Engineer: Which surface does this binder cover? The target is regulator of G protein signaling 13: MSRHICWLCKMRRDESKRPPSKLTLDEVLQWAQSFETLMATKYGPTVYAAYLKMEHSDENIKFWMACETYKKIASRWSRVSMAKKLYRIYIQPQSPREINIDSSTRETIIRNIQEPTETCFEEAQKIVYMHMERDSYPRFLKSEMYQKLLKTMQSNNNSS

The starting minibinder is: MATADERRLARILRRYREARRGGLSREERIDIFVELLVLYARSGSDDPVLRARVRRVLRRVVDEFD

Predicted complex (target, then binder):
């Protein structure tokens, strides 16, 4: 009785070449319900990532999104290649976009990087998700970007 | 004759080019991003050529946020 299949159905919508869904006021309001809801909507992750990029702090969302892509890699060679890229950019100490994870989690990734499984970054992904939910997500909801978008969508709904 | 959405894109692009000359302020970046996103999301399947053009501009604007 897991709900994870539902978000996968949204991804298949794009693969079917259907017209892209429009951004609605309802969706923008849904982003404020929970971080999980924001990340599950069509435009939420895109707008949130743009906010974080403007704040010069988008390493967590970029790593999180890359981990979603990493999970889908079927080729062993491509998986090893991607895993080493993620390590060099996000995990290695003093890397350009180093994420905030504990040394135990980092050491586990280092041990497994030569033969990475589908779950190689799972714990690190959970940690950055928690950091975003606790810290930058509340700030996004108070941000000028979110408030401006909300006001604009409200005006469009009220105007003829 | 240009549609209303085409005219709106042209106005956004004029503002963007002018603001870039002086260095985009945070407020200008937010305004341009929001206007482009709303235009992109409203144009749906009604005008796929315009939608693709707006997407390309939006990607360029976001790429410059750093």
């Amino acid at each position: 009785m897991s709900r994870h299949i539902c978000w996968l159905c949204k991804m298949r919508r794009d693969e079917s070449k259907r017209p892209p869904s429009k951004l609605t006021l309802d969706e923008v309001l849904q982003w404020a319900q929970s971080f999980e809801t924001l990340m599950a909507t069509k435009y939420g992750p895109t707008v949130y990532a743009a906010y974080l990029k403007m704040e010069h702090s988008d390493e967590n969302i970029k790593f999180w999104m890359a981990c979603e892509t990493y999970k889908k890699i079927a080729s062993r060679w491509s998986r090893v290649s991607m895993a080493k890229k993620l390590y060099r950019i996000y995990i290695q100490p003093q890397s350009p976009r180093e994420i905030n994870i504990d040394s135990s989690t980092r050491e586990t990734i280092i041990r497994n990087i030569q033969e990475p499984t589908e779950t190689c970054f799972e714990e690190a992904q959970k940690i950055v998700y928690m950091h975003m939910e606790r810290d930058s997500y509340p700030r996004f909801l108070k941000s000028e970007m979110y408030q401006k978008l909300l006001k604009t969508m409200q005006s469009n709904n009220n105007s003829s | 004759m240009a549609t209303a959405d085409e005219r709106r894109l042209a106005r956004i692009l004029r503002r963007y080019r002018e603001a870039r000359r002086g260095g985009l302020s945070r407020e200008e970046r937010i305004d341009i991003f929001v206007e482009l996103l709303v235009l992109y999301a409203r144009s749906g399947s009604d005008d796929p050529v315009l939608r693709a053009r707006v997407r390309r501009v939006l990607r360029r604007v976001v790429d410059e946020f750093d």

Analyst: A largely helical face, where the binder's second and third helices meet a greasy patch including the target's L23, Y43, V47, A50, M54, M145 and L149. At the rim, binder R26 and D31 form salt bridges with target E55 and K148. All structures here are computed, so every effect on binding is a prediction.

Engineer: What do the binder mutations E27→K and A41→L do to affinity?

Analyst: They sharply reduce predicted affinity, and no reliable pose emerges. E27 sat near the like-charged target E144, and A41 against target L23 and Y43. Lysine might ease repulsion while leucine might crowd its neighbours, but their effects can't be separated.

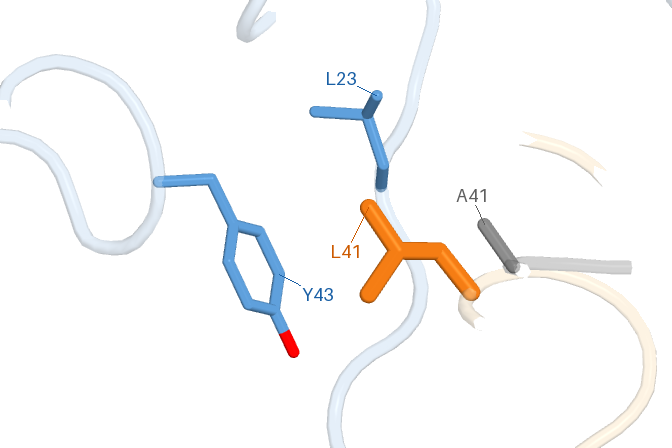
A41→L beside target L23 and Y43, with the old side chain gray, the new one orange and target residues blue. Here and below, any dashes link polar atoms that lie close in one sampled model; the description keeps to bonds found in a majority of the models.

Engineer: Do I30→E, D46→N and F65→L give better affinity than the incumbent, our best design so far?

Analyst: No, far poorer in the prediction, with no dependable placement. I30 lay against target M54, E144, M145 and K148, F65 against A50, K53 and M54, and D46 had no lasting contact. A charge between methionines is one plausible cost.

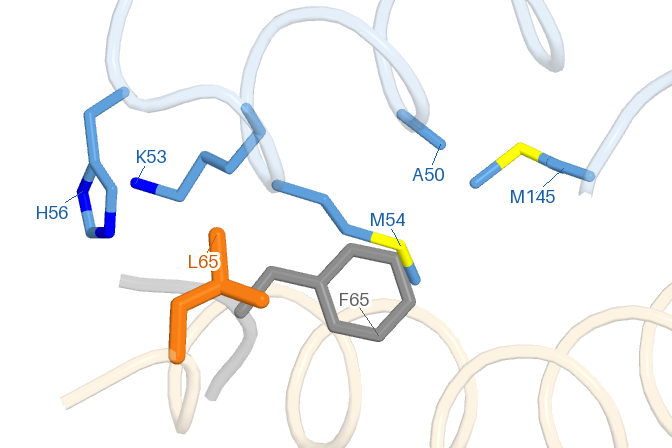
F65→L with target A50, K53 and M54.

Engineer: Does V34→W help or hurt?

Analyst: It is predicted to hurt badly. Valine nestled against target K148, L149 and T152, and the variant has no convincing pose. Tryptophan is probably too bulky there.

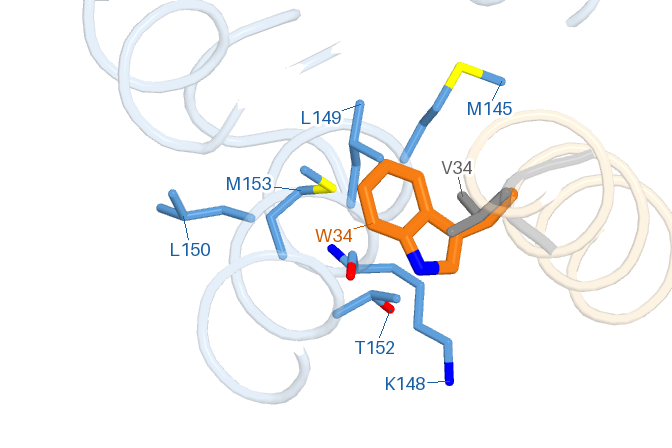
V34→W near target K148, L149 and T152, with the variant laid onto the earlier pose.

Engineer: What happens to affinity with R26→M, F33→Y and Y40→W?

Analyst: Modelled affinity plunges, and the pose shifts. Methionine gives up the salt bridge to target E55 and only grazes M54. Tyrosine keeps target A50 and M145 but loses V47, while tryptophan still meets Y43. The lost charge pair or the added hydroxyl could each matter.

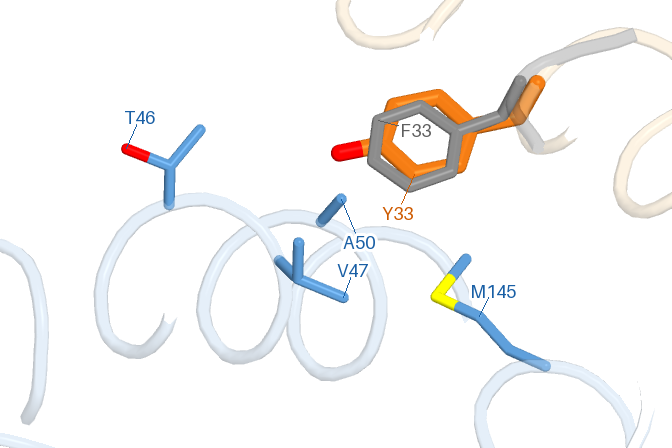
F33→Y with target V47, A50 and M145.

Engineer: Does R42→H improve on the incumbent?

Analyst: No, expected affinity is far poorer, and the pose becomes uncertain. Arginine only brushed target K22, so the contacts don't explain this.

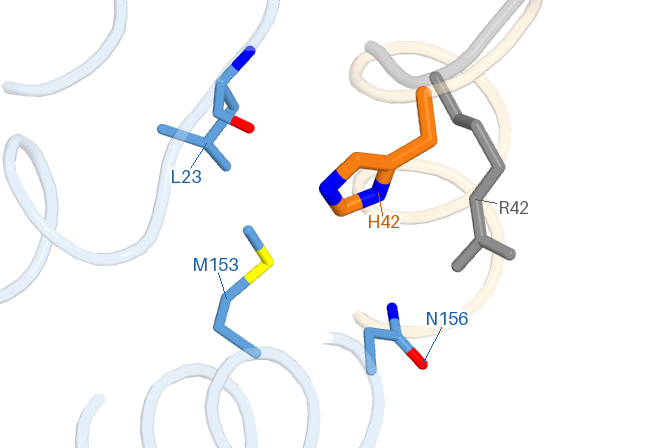
R42→H near target L23, M153 and N156, with the variant overlaid on the earlier pose.

Engineer: Do R29→I, A41→M and R42→K help or hurt?

Analyst: They hurt greatly in the prediction, leaving no trustworthy pose. R29 rested on target M54, and R42 skimmed K22. Methionine again enlarges the alanine facing target L23 and Y43, though any of these mutations could be responsible.

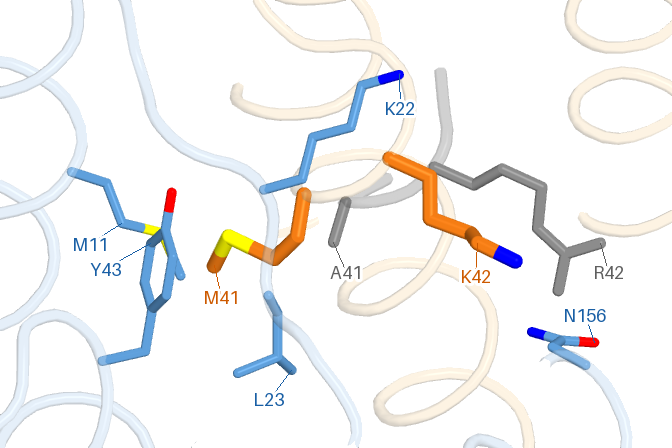
A41→M and R42→K with target K22, L23 and Y43.

Engineer: How do V34→A and R42→I affect affinity?

Analyst: Computed affinity falls steeply, without a settled pose. Alanine would fill less space against target K148, L149 and T152, so valine may be about the size that fits. But replacing R42 has already been costly by itself.

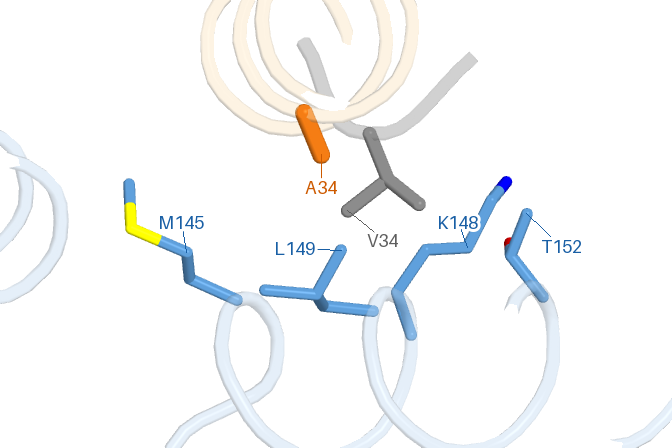
V34→A beside target K148, L149 and T152.

Engineer: Does F33→Q bind better than the incumbent?

Analyst: No, it is predicted to bind far worse, with no credible placement. The ring covered target V47, A50 and M145. That patch seems to prefer a nonpolar partner, which would also fit the tyrosine variant.

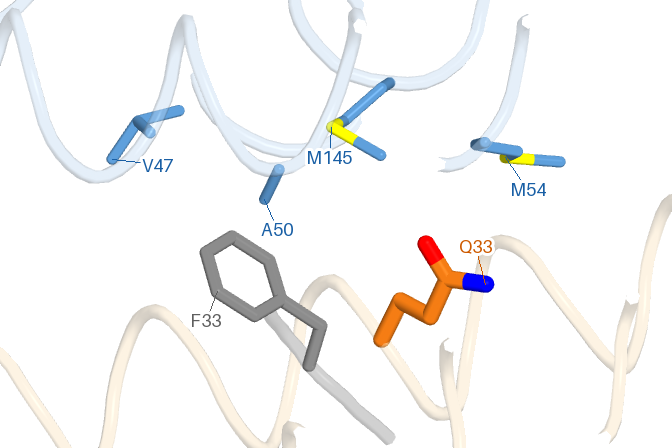
F33→Q with target V47, A50 and M145.

Engineer: Are R26→Y, L37→E and R42→N a help or a hindrance?

Analyst: A large predicted hindrance, with the pose unresolved. Tyrosine can't form the salt bridge to target E55, glutamate brings charge where leucine touched target L23 and L149, and the arginine near K22 goes too. No single cause stands out.

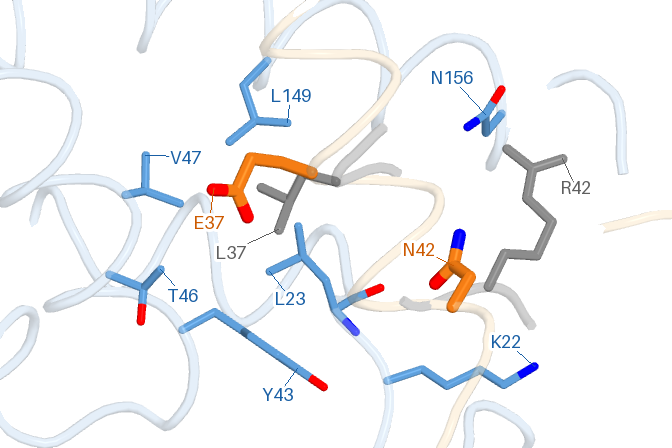
L37→E and R42→N with target K22, L23 and L149.

Engineer: What does R55→F do to affinity?

Analyst: It raises predicted affinity, and this variant becomes the incumbent. Arginine had no stable contact, whereas phenylalanine lies on target L8 and R12, plausibly burying nonpolar surface and removing a positive charge near R12. Binder V62 also reaches target L8, Y40 meets E15, and A41 gains a backbone hydrogen bond with L23. Binder L37 loosens from target L23 and L149.

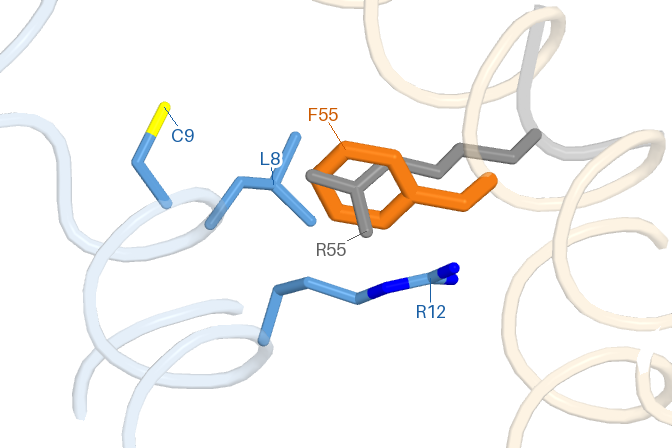
R55→F beside target L8, C9 and R12.

Engineer: Does F65→L alone beat the new incumbent?

Analyst: No, modelled affinity is far poorer. Leucine keeps target K53 and M54 but loses A50, and binder I30 and V34 slip off target K148 and T152, respectively. In this setting, the smaller side chain seems to fit less well.

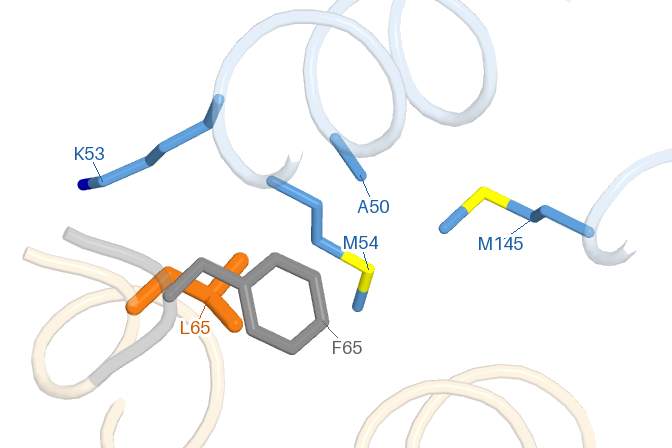
F65→L with target A50, K53 and M54.

Engineer: Do D31→Q and V38→Y help or hurt?

Analyst: They are expected to hurt badly, and no firm pose remains. Glutamine removes the charge paired with target K148. Tyrosine may be too large where valine lightly touched target L149, T152, M153 and N156. Either could account for it.

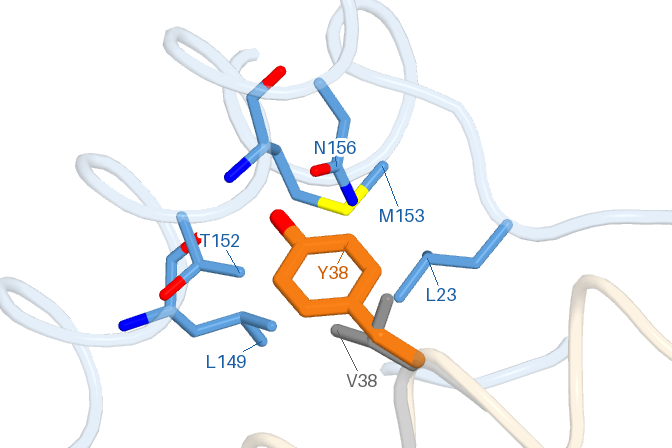
V38→Y near target L149, T152, M153 and N156, with the variant laid onto the earlier pose.

Engineer: What is the effect of A41→I?

Analyst: A large drop in predicted affinity, with no reliable pose. Alanine sits against target L23 and Y43, close enough for a backbone hydrogen bond to L23. With the leucine and methionine variants, this suggests there is little spare room.

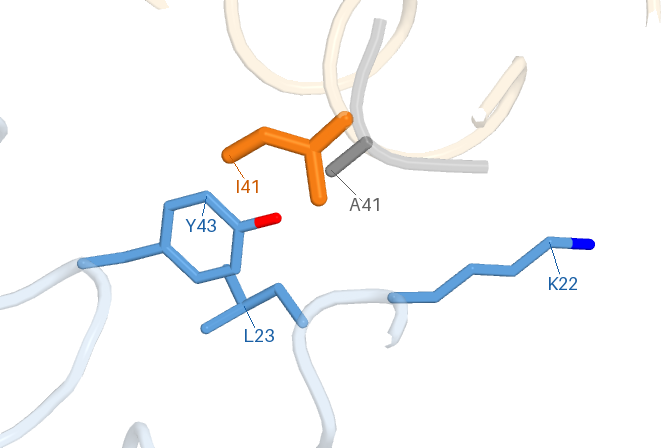
A41→I beside target K22, L23 and Y43.

Engineer: Do L37→F and F65→L outdo the incumbent?

Analyst: No, computed affinity is poorer. Phenylalanine at 37 settles onto target L23, Y43 and V47, which leucine only grazed, but L65 retains just M54. The loss is milder than with F65→L alone, suggesting that F37 compensates in part.

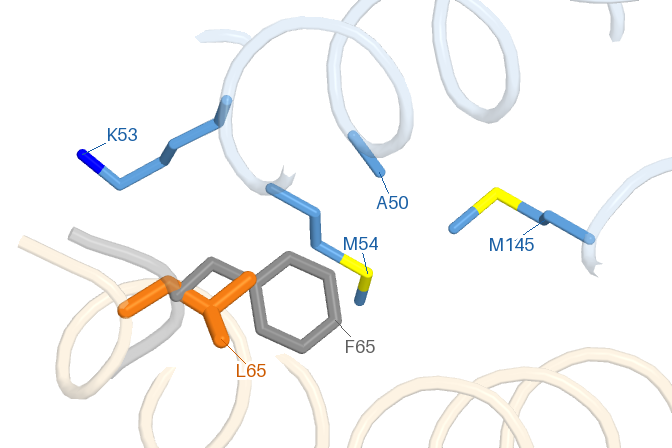
F65→L with target A50, K53 and M54.

Engineer: Do R42→Y and L58→Y help or hurt?

Analyst: Neither: predicted affinity is about equal, so the incumbent stays. The pose is different, though. Position 42 moves from near target K22 onto L8 and T46, and position 58 from target L8 to M54 and M145. That says little about either tyrosine in the incumbent's pose.

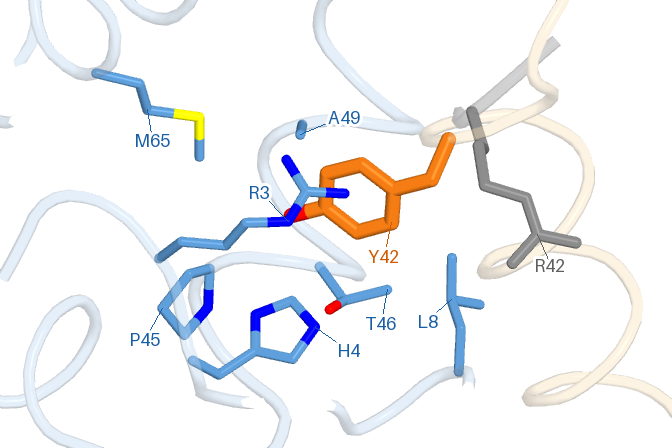
R42→Y near target L8 and T46, with the old binder laid onto the new pose.

Engineer: What do L37→F and D63→A do to affinity?

Analyst: They raise it in the prediction, and both carry forward. F37 spreads across target M11, L23, Y43, T46 and V47, well beyond leucine's light touch, while position 63 only brushes target K53 before and after. Binder D46 gains a salt bridge to target K22, and R51 a hydrogen bond to Y43. Better filling by the ring is plausible, though the alanine may contribute.

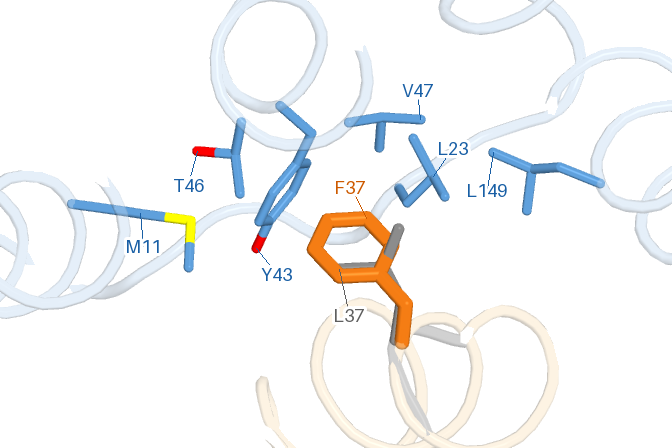
L37→F among target M11, L23, Y43, T46 and V47.

Engineer: Do I30→F, F55→I and F65→L give better affinity than this incumbent?

Analyst: No, far poorer as modelled. F30 adds target Y51 to its contacts with M54, E144 and M145. However, I55 keeps target R12 but loses L8, and L65 leaves A50 and M54, merely skimming K53 and H56. Those losses may outweigh the gain.

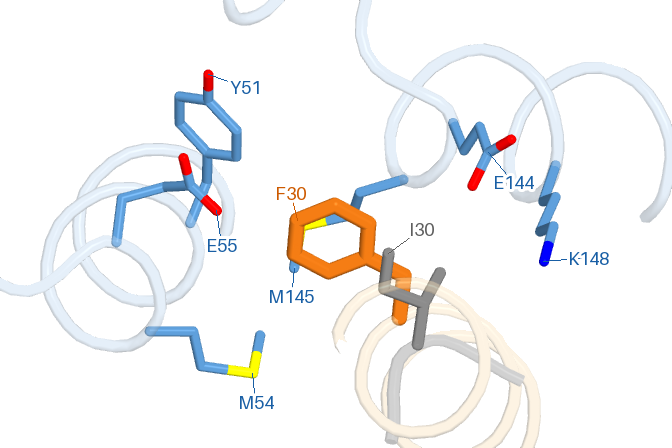
I30→F with target Y51, M54, E144 and M145.

Engineer: Do E28→D, S45→G and F65→L help or hurt?

Analyst: They are predicted to help, and all carry forward. Position 28 has no lasting contact either way, and glycine trades serine's contact with target K22 for a graze of P20. L65 loses target K53 but holds A50 and M54, while the backbones of binder V62 and A63 gain hydrogen bonds to K53. Leucine keeps A50 here, unlike in earlier variants, so its fit seems to depend on context. No mutation can take sole credit.

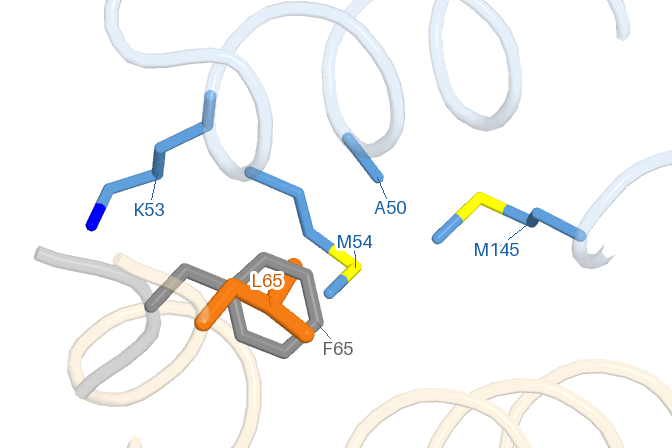
F65→L with target A50, K53 and M54.

Engineer: Which design is best overall?

Analyst: That last variant, which has a confidently modelled interface and is predicted to bind far better than the start. It carries E28→D, L37→F, S45→G, R55→F, D63→A and F65→L: MATADERRLARILRRYREARRGGLSREDRIDIFVELFVLYARSGGDDPVLRARVFRVLRRVVAELD

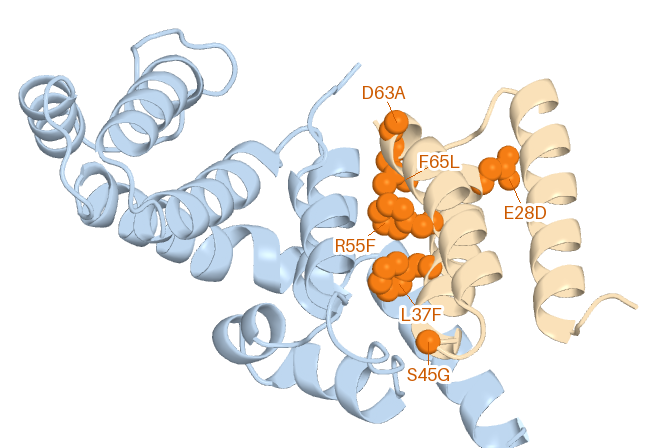
The final complex, with the target pale blue, the binder pale orange and side chains that differ from the start as orange spheres.

Engineer: So what does this target want from a binder?

Analyst: The predictions favor nonpolar side chains sized to their sites. That means phenylalanine at binder 33 against target A50 and M145, at 37 against M11, Y43 and V47, and at 55 against L8 and R12. They favor keeping I30 on target M54 and M145, V34 on K148 and L149, and a small A41 beside L23 and Y43. Position 65 suits a hydrophobic residue that reaches both target A50 and M54.

At the rim, the favored design pairs binder R26 with target E55, D31 with K148, D46 with K22 and R51 with E15, though none of these is tested in isolation. The predictions argue against bulk at 34 or 41, polar groups at 33 and, less certainly, charge at 30 or 37. They also favor keeping R42, for reasons its contacts don't reveal.